Tutorial: reading a nanobody interface one substitution at a time

The target is the Mrr-like N-terminal domain of a restriction system protein from Archaea, and the binder is a nanobody. Every structure here is a computational prediction, and each reported effect on binding is likewise computed, not measured in an experiment.

Target: MPRDNEVKLIAKLLLERLANMDKWGGAHSELKRVAKSLPLYIRETAKGKKQINQAVKLLLNQRFLLMKPSTGEWHVSLNPSMKKEIMDFIEENDKEDYKI
Starting binder: EVQLVESGGGLVQAGESLRLSCAASGSISSYALMGWYRQPPGKQREGVAAITSDGITNYAESVKGRFAISKANAKNTVYLQMNSLRPEDTAVYYCKVLEIGMSYWGQGTQVTVSS

Here is the predicted structure of the unmutated complex.
């Protein structure tokens, strides 16, 4: 479904941002900070915000993200035990498959 | 938007148990993450326990083995079962959901553990 592709693209972007920041296992980042690194057309629209939340739900349920208790807001990191699956997901959802 | 109401706090003695409840105004299965924070007297809020929509749990090290988070989707309620309570568990306990674009903290429920 086209909506599923859009959510998966956002999920891929979130994984890539965390990977580029080297946030694996005990190295974690505030989820809102990671979401703010996304393109404006995604993070500044009501549709995009809903899709970001759907993408986070997908990634947590697949265990690609670890949630970390911390002061203040929720923190996340990439699950090192799922590294292959995460990298496969990123490749399967290459930016070239996404149409705006 | 989502409304969260915490309840179940009180004054108990060390070693006793309490169960906190968090009633949500919307379907809790739609949230990626729900959980509990606490704010001890004179300290910053700290994460205690969290549960994903699929039921995956995570706990602060200080409460592992003593606290258990759960949810009842049919009741739109998240629970925190707190066993073997210690004086250092004294805090205001807050329920929280993960929702990008929203920041919400409820009023909390006071838990006081006397030695």
């Amino acid at each position: 479904m086209p909506r599923d592709n859009e959510v998966k693209l956002i999920a891929k972007l979130l994984l890539e941002r965390l990977a580029n920041m080297d946030k694996w296992g005990g190295a974690h980042s505030e989820l809102k900070r990671v979401a703010k690194s996304l393109p404006l057309y995604i993070r500044e629209t009501a549709k995009g915000k809903k899709q970001i939340n759907q993408a986070v739900k997908l990634l947590l349920n697949q265990r690609f993200l670890l949630m970390k208790p911390s002061t203040g807001e929720w923190h996340v990191s990439l699950n090192p035990s799922m590294k292959k699956e995460i990298m496969d997901f990123i490749e399967e959802n290459d930016k070239e498959d996404y149409k705006i | 938007e989502v409304q969260l109401v915490e309840s179940g706090g009180g004054l108990v003695q060390a070693g006793e148990s309490l169960r906190l409840s968090c009633a949500a105004s919307g379907s809790i299965s739609s949230y990626a993450l729900m959980g509990w924070y606490r704010q001890p007297p004179g300290k910053q809020r700290e994460g205690v326990a969290a549960i994903t929509s699929d039921g995956i749990t995570n706990y602060a090290e200080s409460v592992k083995g003593r606290f258990a988070i759960s949810k009842a989707n049919a009741k739109n309620t998240v629970y925190l079962q707190m066993n073997s309570l210690r004086p250092e568990d004294t805090a205001v306990y807050y329920c929280k959901v993960l929702e990008i674009g929203m920041s919400y903290w409820g009023q909390g429920t006071q838990v006081t553990v006397s030695s």

In its modelled pose, the starting design sits across the target's helices, a short strand and the loop beside it. From the binder's CDR1, A32 packs against the target's V56 and K57, and L33 against the target's M67 and W74. In CDR2, A50 and T52 rest on M67 while S53 and D54 hydrogen-bond to N61. In CDR3, K96 forms a salt bridge with the target's E73, L98 meets L31 and W74, and I100 lies against L31, I52 and N53. Framework residues Y37 and G47 reach the loop that holds S70, G72 and W74.

Each design below alters the running best, and replaces it only if the modelled interaction gets stronger. Try to guess each answer before reading it.

1. Q: What follows from S to Q at position 53, I to E at 56 and L to D at 98? In the binder's CDR2, S53 hydrogen-bonds to the target's N61 and I56 packs on R63; in CDR3, L98 packs on L31 and W74. A: The modelled interaction gets much weaker, and no trustworthy placement emerges. D98 probably contributes, since it sets a negative charge against nonpolar target side chains, but the three substitutions are not separated.

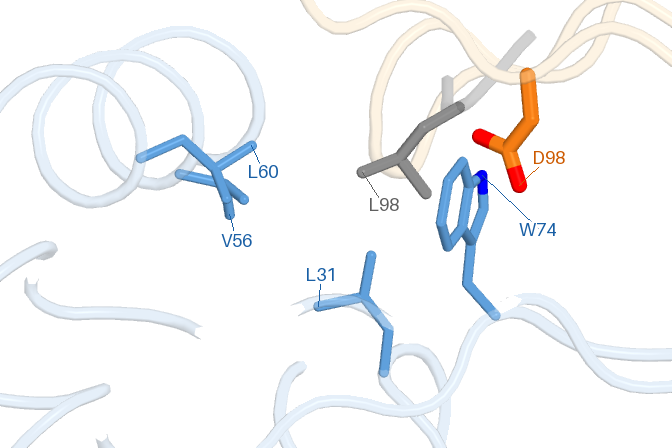
L to D at position 98, with the old side chain gray, the new one orange and the target's L31, V56, L60 and W74 blue. Only one of the repeated predictions is pictured each time, with dashes for its possible hydrogen bonds; the text goes by what most predictions agree on, which may be fewer bonds.

2. Q: Now take L to N at position 33, I to P at 100 and S to K at 103. L33 packs on the target's M67 and W74, I100 covers L31, I52 and N53 and adds a backbone hydrogen bond to N53, and S103 lies near K32 and E73. What happens? A: Again the predicted interaction becomes much weaker, without a dependable pose. Polar N33 is likely a poor match for the surface that L33 covers, though its partners may share the blame.

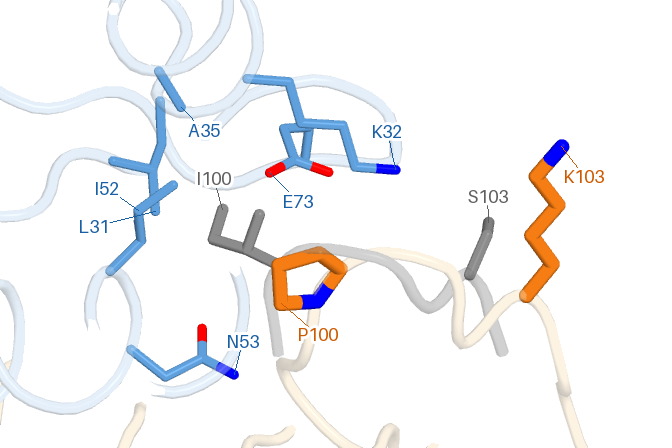
I to P at position 100 and S to K at 103, near the target's L31, K32, A35, I52, N53 and E73.

3. Q: Does L to P at position 33, joined by M to G at 102, suit the site? L33 is the CDR1 residue on the target's M67 and W74; M102, in CDR3, has no steady contact. A: The modelled interaction gets much weaker, and the pose is unreliable. Proline is smaller and more rigid than leucine, which may cost packing at position 33.

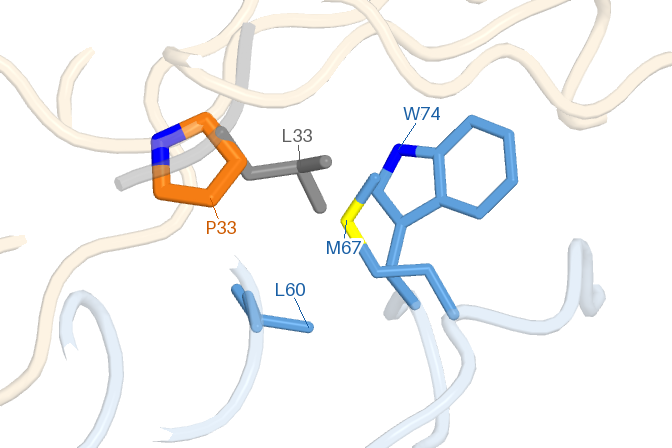
L to P at position 33, near the target's L60, M67 and W74.

4. Q: What if the only substitution is L to V at position 33, again facing the target's M67 and W74? A: The computed interaction gets much weaker, with no clear placement. Both side chains are nonpolar, so the smaller size of valine is the likely issue.

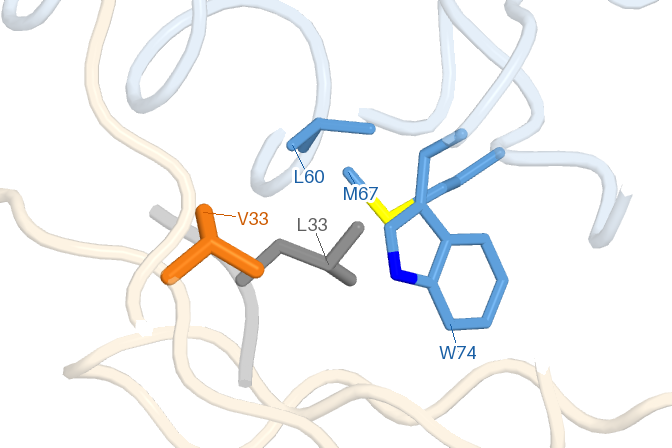
L to V at position 33, near the target's L60, M67 and W74.

5. Q: S to L at position 53 is made alone. S53, in CDR2, hydrogen-bonds to the target's N61. How does the design fare? A: Much weaker, by the model's estimate, and no pose can be relied on. Leucine's side chain cannot hydrogen-bond, so the link to N61 is probably missed.

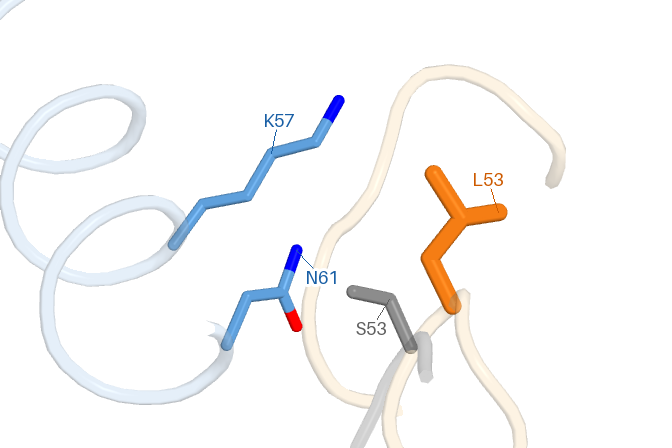
S to L at position 53, near the target's K57 and N61.

6. Q: Consider two aromatic residues: I to W at position 51 and I to Y at 100. I51 in CDR2 only grazes the target's M67, while I100 in CDR3 packs on L31, I52 and N53. A: The modelled interaction weakens greatly, and the binder's placement is lost. Added bulk may be hard to fit, but the pair leaves open which site matters more.

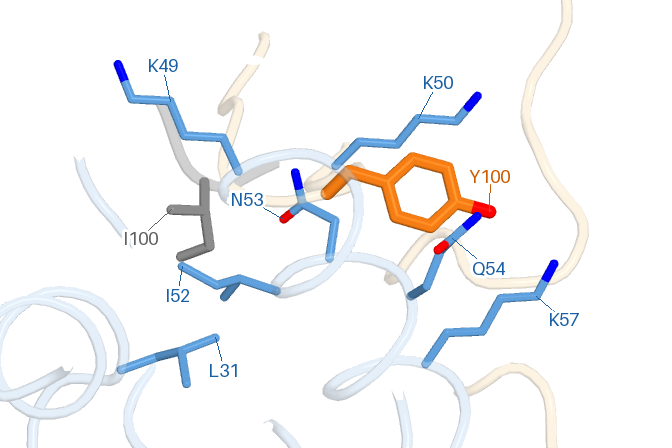
I to Y at position 100, laid onto the earlier design's pose, near the target's L31, K49, K50, I52, N53, Q54 and K57.

7. Q: What do A to V at position 32, L to R at 98 and I to V at 100 do together? A32 packs on the target's V56 and K57, L98 on L31 and W74, and I100 on L31, I52 and N53. A: This design is predicted to bind much more weakly, again without a settled pose. R98 would bring a positive charge to a spot where leucine packed, a possible cause that the trio cannot isolate.

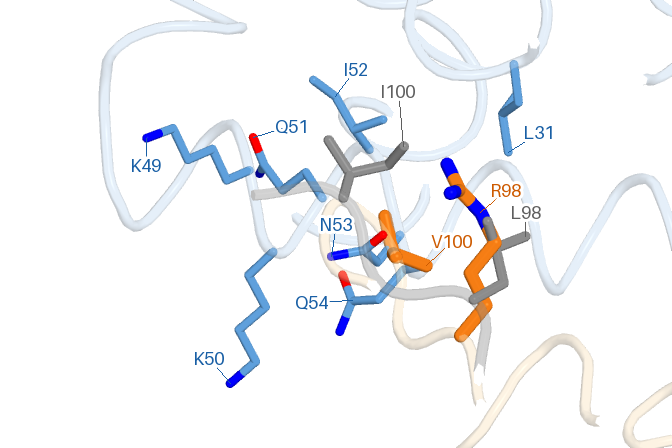
I to V at position 100 and L to R at 98, laid onto the earlier design's pose, near the target's L31, K49, K50, Q51, I52, N53 and Q54.

8. Q: Next come K to H at position 96 and I to V at 100, both in CDR3. K96 forms a salt bridge with the target's E73; I100 packs on L31, I52 and N53. Stronger or weaker? A: Much weaker in the model, and the pose is not credible. Histidine is mostly uncharged near neutral pH, so it may pair less well with E73.

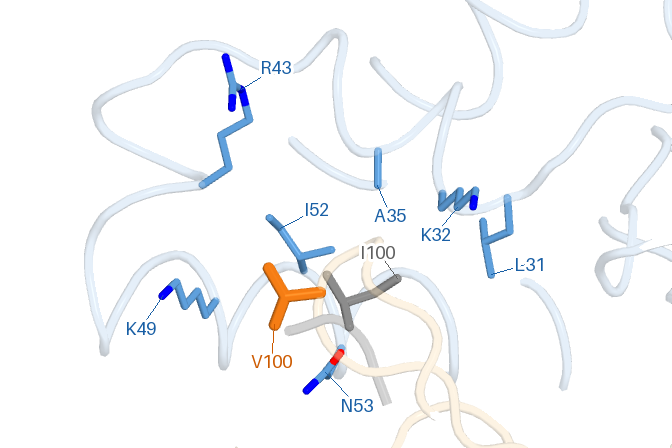
I to V at position 100, near the target's L31, K32, A35, R43, K49, I52 and N53.

9. Q: A to V at position 32 returns, now with M to T at 102. A32 packs on the target's V56 and K57; M102 touches nothing steadily. A: The modelled interaction gets weaker, though less drastically than in the designs above. With no firm pose to inspect, the contacts do not explain why.

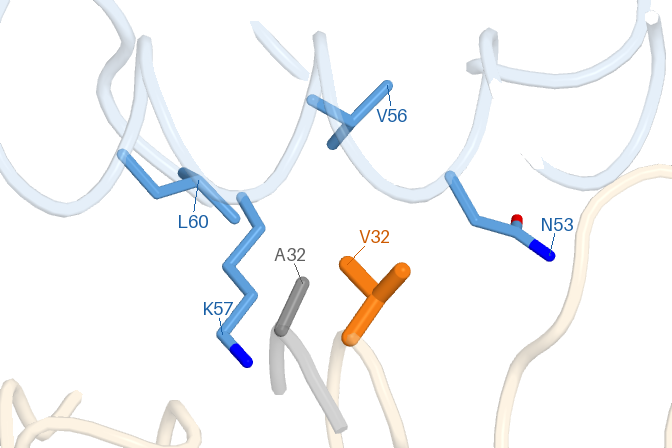
A to V at position 32, near the target's N53, V56, K57 and L60.

10. Q: What comes of D to G at position 54, I to V at 56 and G to F at 101? In CDR2, D54 packs on the target's N61 and bonds to it through its backbone, and I56 packs on R63; in CDR3, G101 has no steady contact. A: The modelled interaction gets stronger, and this design becomes the running best. G54 keeps its backbone bond, V56 touches N61 and R63, and F101 packs on the target's A35 and I52. That new aromatic contact may help, but the three substitutions arrive together.

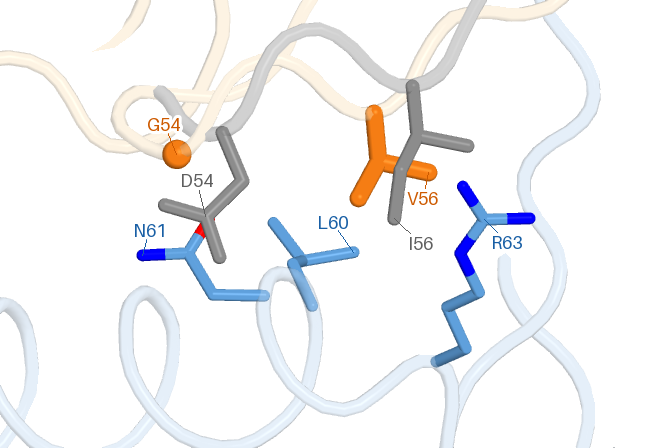
I to V at position 56 and D to G at 54, near the target's L60, N61 and R63.

11. Q: On the new running best, I to V at position 100 is made by itself. I100 now packs only on the target's N53. What changes? A: The predicted interaction gets stronger again, and V100 is carried forward. It packs on the target's I52 and V56, with a backbone hydrogen bond to N53. Valine's smaller size perhaps suits this spot better.

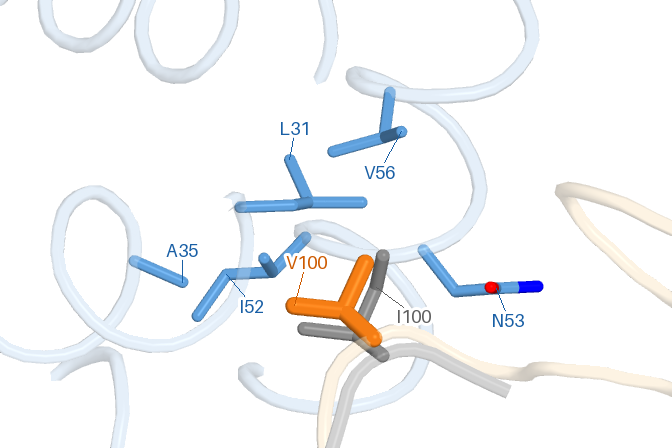
I to V at position 100, near the target's L31, A35, I52, N53 and V56.

12. Q: How about A to V at position 32 with L to G at 98? A32 now only grazes the target's N53, V56, K57 and L60, and L98 barely meets L31 and N53. A: The modelled interaction gets stronger, so both substitutions join the running best. V32 packs on N53, V56 and K57, while G98 has no steady contact. Valine's larger nonpolar surface is a plausible benefit, though the two are not tested apart.

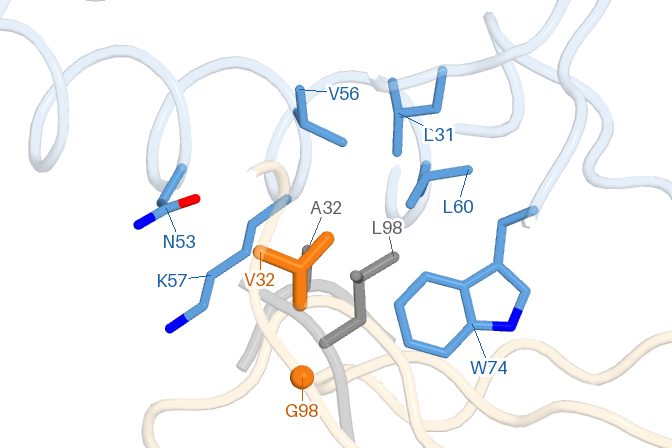
A to V at position 32 and L to G at 98, near the target's L31, N53, V56, K57, L60 and W74.

13. Q: Will N to D at position 58 and V to M at 100 help? N58, in CDR2, packs on the target's M67 and its side chain bonds to M67's backbone; V100 packs on L31, I52, N53 and V56. A: The computed interaction gets much weaker. Yet D58 and M100 keep those same contacts, and only neighbors shift, with F101 losing K32 and A35. The contacts do not account for so large a drop.

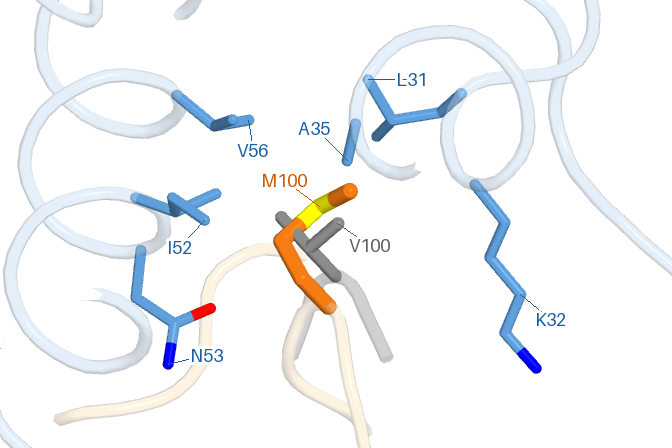
V to M at position 100, near the target's L31, K32, A35, I52, N53 and V56.

14. Q: Two acids come next: T to D at position 52 and S to E at 103. T52, in CDR2, packs on the target's L60 and hydrogen-bonds to N61; S103 has no steady contact. A: The modelled interaction gets weaker. E103 gains a salt bridge with the target's K32 but lies near E73, which is also negative. D52 still touches L60 but loses the bond to N61, a likely cost.

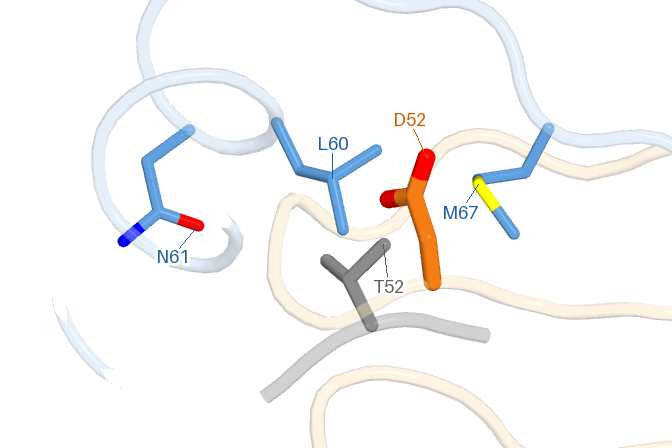
T to D at position 52, near the target's L60, N61 and M67.

15. Q: What do A to W at position 50, N to R at 58 and K to T at 96 bring? A50 packs on the target's M67, N58 packs there and bonds to its backbone, and K96 packs on W74 and bonds to the backbone of G72. A: A much weaker predicted interaction. W50 moves to the target's K68 and P69, R58 barely touches M67, and T96 keeps only W74. Larger side chains at 50 and 58 probably disturb a close fit.

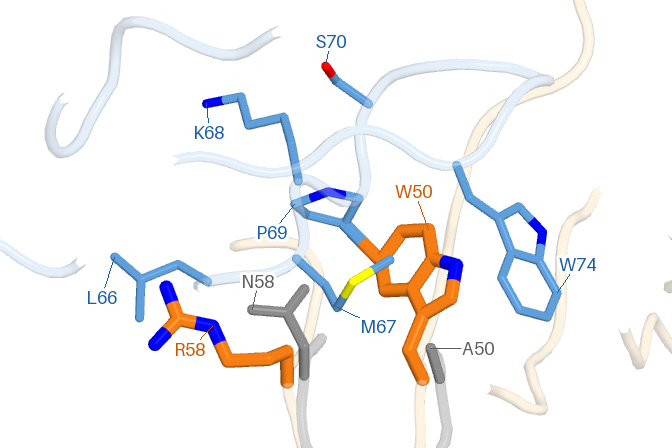
A to W at position 50 and N to R at 58, near the target's L66, M67, K68, P69, S70 and W74.

16. Q: In CDR1, Y to I at position 31 is paired with L to T at 33. Y31 grazes the target's K57; L33 packs on L60, M67 and W74. Is this an improvement? A: No: the modelled interaction gets much weaker. T33 gains a hydrogen bond to W74 but no longer packs on L60, and I31 still only grazes K57. Lost nonpolar contact at 33 may outweigh the new bond.

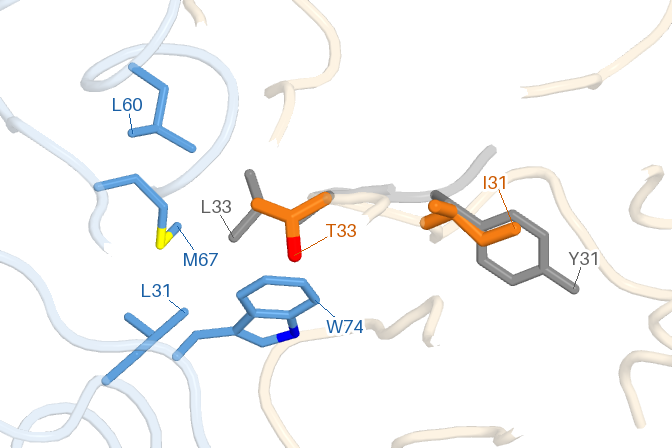
L to T at position 33 and Y to I at 31, near the target's L31, L60, M67 and W74.

17. Q: What if CDR3 takes V to I at position 100, F to G at 101 and M to G at 102? V100 packs on the target's L31, I52, N53 and V56, F101 on K32, A35, K49 and I52, and M102 on nothing steady. A: The modelled interaction weakens greatly. I100 keeps most of its contacts, but G101 has none. Losing the aromatic ring is a likely cause, although three substitutions are in play.

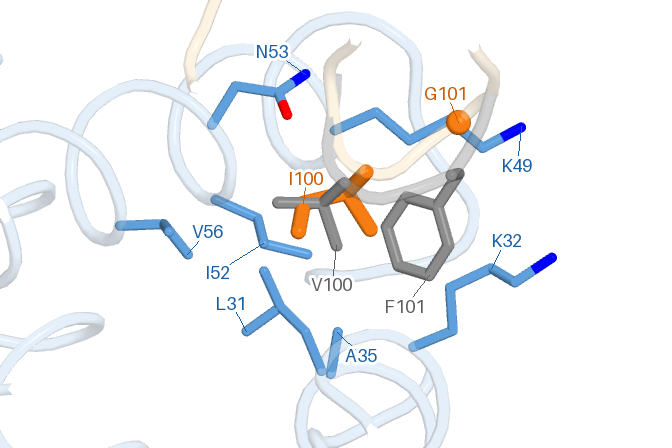
V to I at position 100 and F to G at 101, near the target's L31, K32, A35, K49, I52, N53 and V56.

18. Q: Try S to D at position 30, V to F at 97 and F to K at 101. S30 bonds through its backbone to the target's K57, V97 has no steady contact, and F101 packs on K32, A35, K49 and I52. A: The prediction is a much weaker interaction. D30 only grazes K57, F97 still touches nothing steadily, and K101 bonds to the backbone of the target's R43 while lying near K49. That crowding of positive charge probably hurts, though the three are not separated.

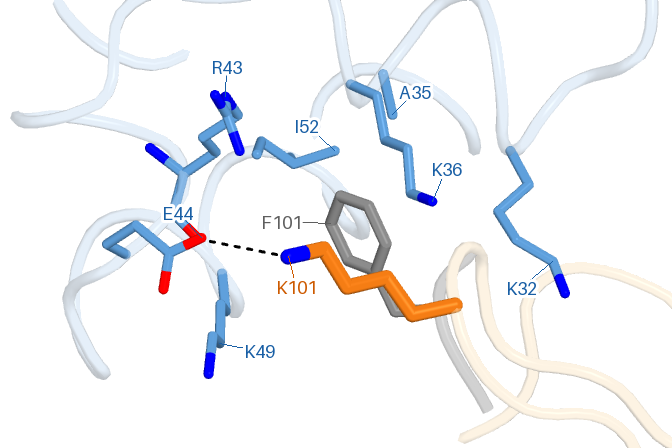
F to K at position 101, near the target's K32, A35, K36, R43, E44, K49 and I52.

19. Q: Consider V to D at position 32, L to Y at 33 and E to H at 99. V32 packs on the target's N53, V56 and K57, L33 on L60, M67 and W74, and E99 on N53. A: The modelled interaction gets much weaker. Y33 touches more target residues than L33 did, and H99 still packs on N53, but D32 merely grazes N53. Charge replacing nonpolar packing at 32 is a plausible reason.

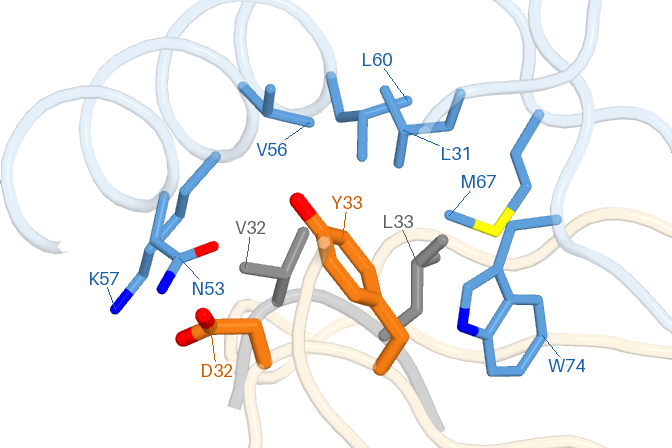
L to Y at position 33 and V to D at 32, near the target's L31, N53, V56, K57, L60, M67 and W74.

The overall best is therefore the design from question 12, carrying V32, G54, V56, G98, V100 and F101. Its modelled interaction is much stronger than the starting design's.

Final binder: EVQLVESGGGLVQAGESLRLSCAASGSISSYVLMGWYRQPPGKQREGVAAITSGGVTNYAESVKGRFAISKANAKNTVYLQMNSLRPEDTAVYYCKVGEVFMSYWGQGTQVTVSS

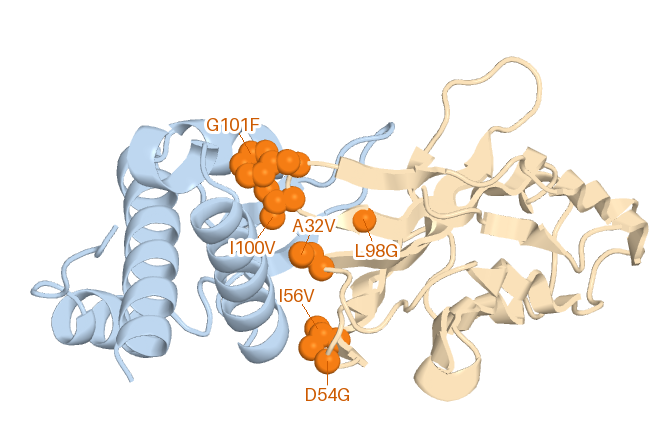
The whole final complex, with the target pale blue, the binder pale orange and the side chains that differ from the start shown as orange spheres.

What this target wants from a binder

The predictions favor a nonpolar center with hydrogen bonds around it. At position 33, keep leucine against the target's L60, M67 and W74: all five replacements come with a much weaker modelled interaction, and valine does so alone. At 53, keep serine for N61; leucine alone fares badly there. At 100, valine improves on isoleucine when tested alone, but two earlier designs carrying V100 with other substitutions fare badly, so its setting matters.

Other lessons are less certain because substitutions came together. Position 32 appears to suit valine in the final setting, and 101 a phenylalanine over the target's A35 and I52. Position 98 tolerates glycine, whereas the designs with aspartate or arginine there do poorly. T52, N58 and K96 are probably best kept for their hydrogen bonds, and A50 for its small size beside M67.

The predictions also advise against charge facing the nonpolar patch and, more tentatively, against bulk at 50 or lysine at 101 near the target's K49. More contacts do not guarantee a better prediction, as the design with Y33 shows.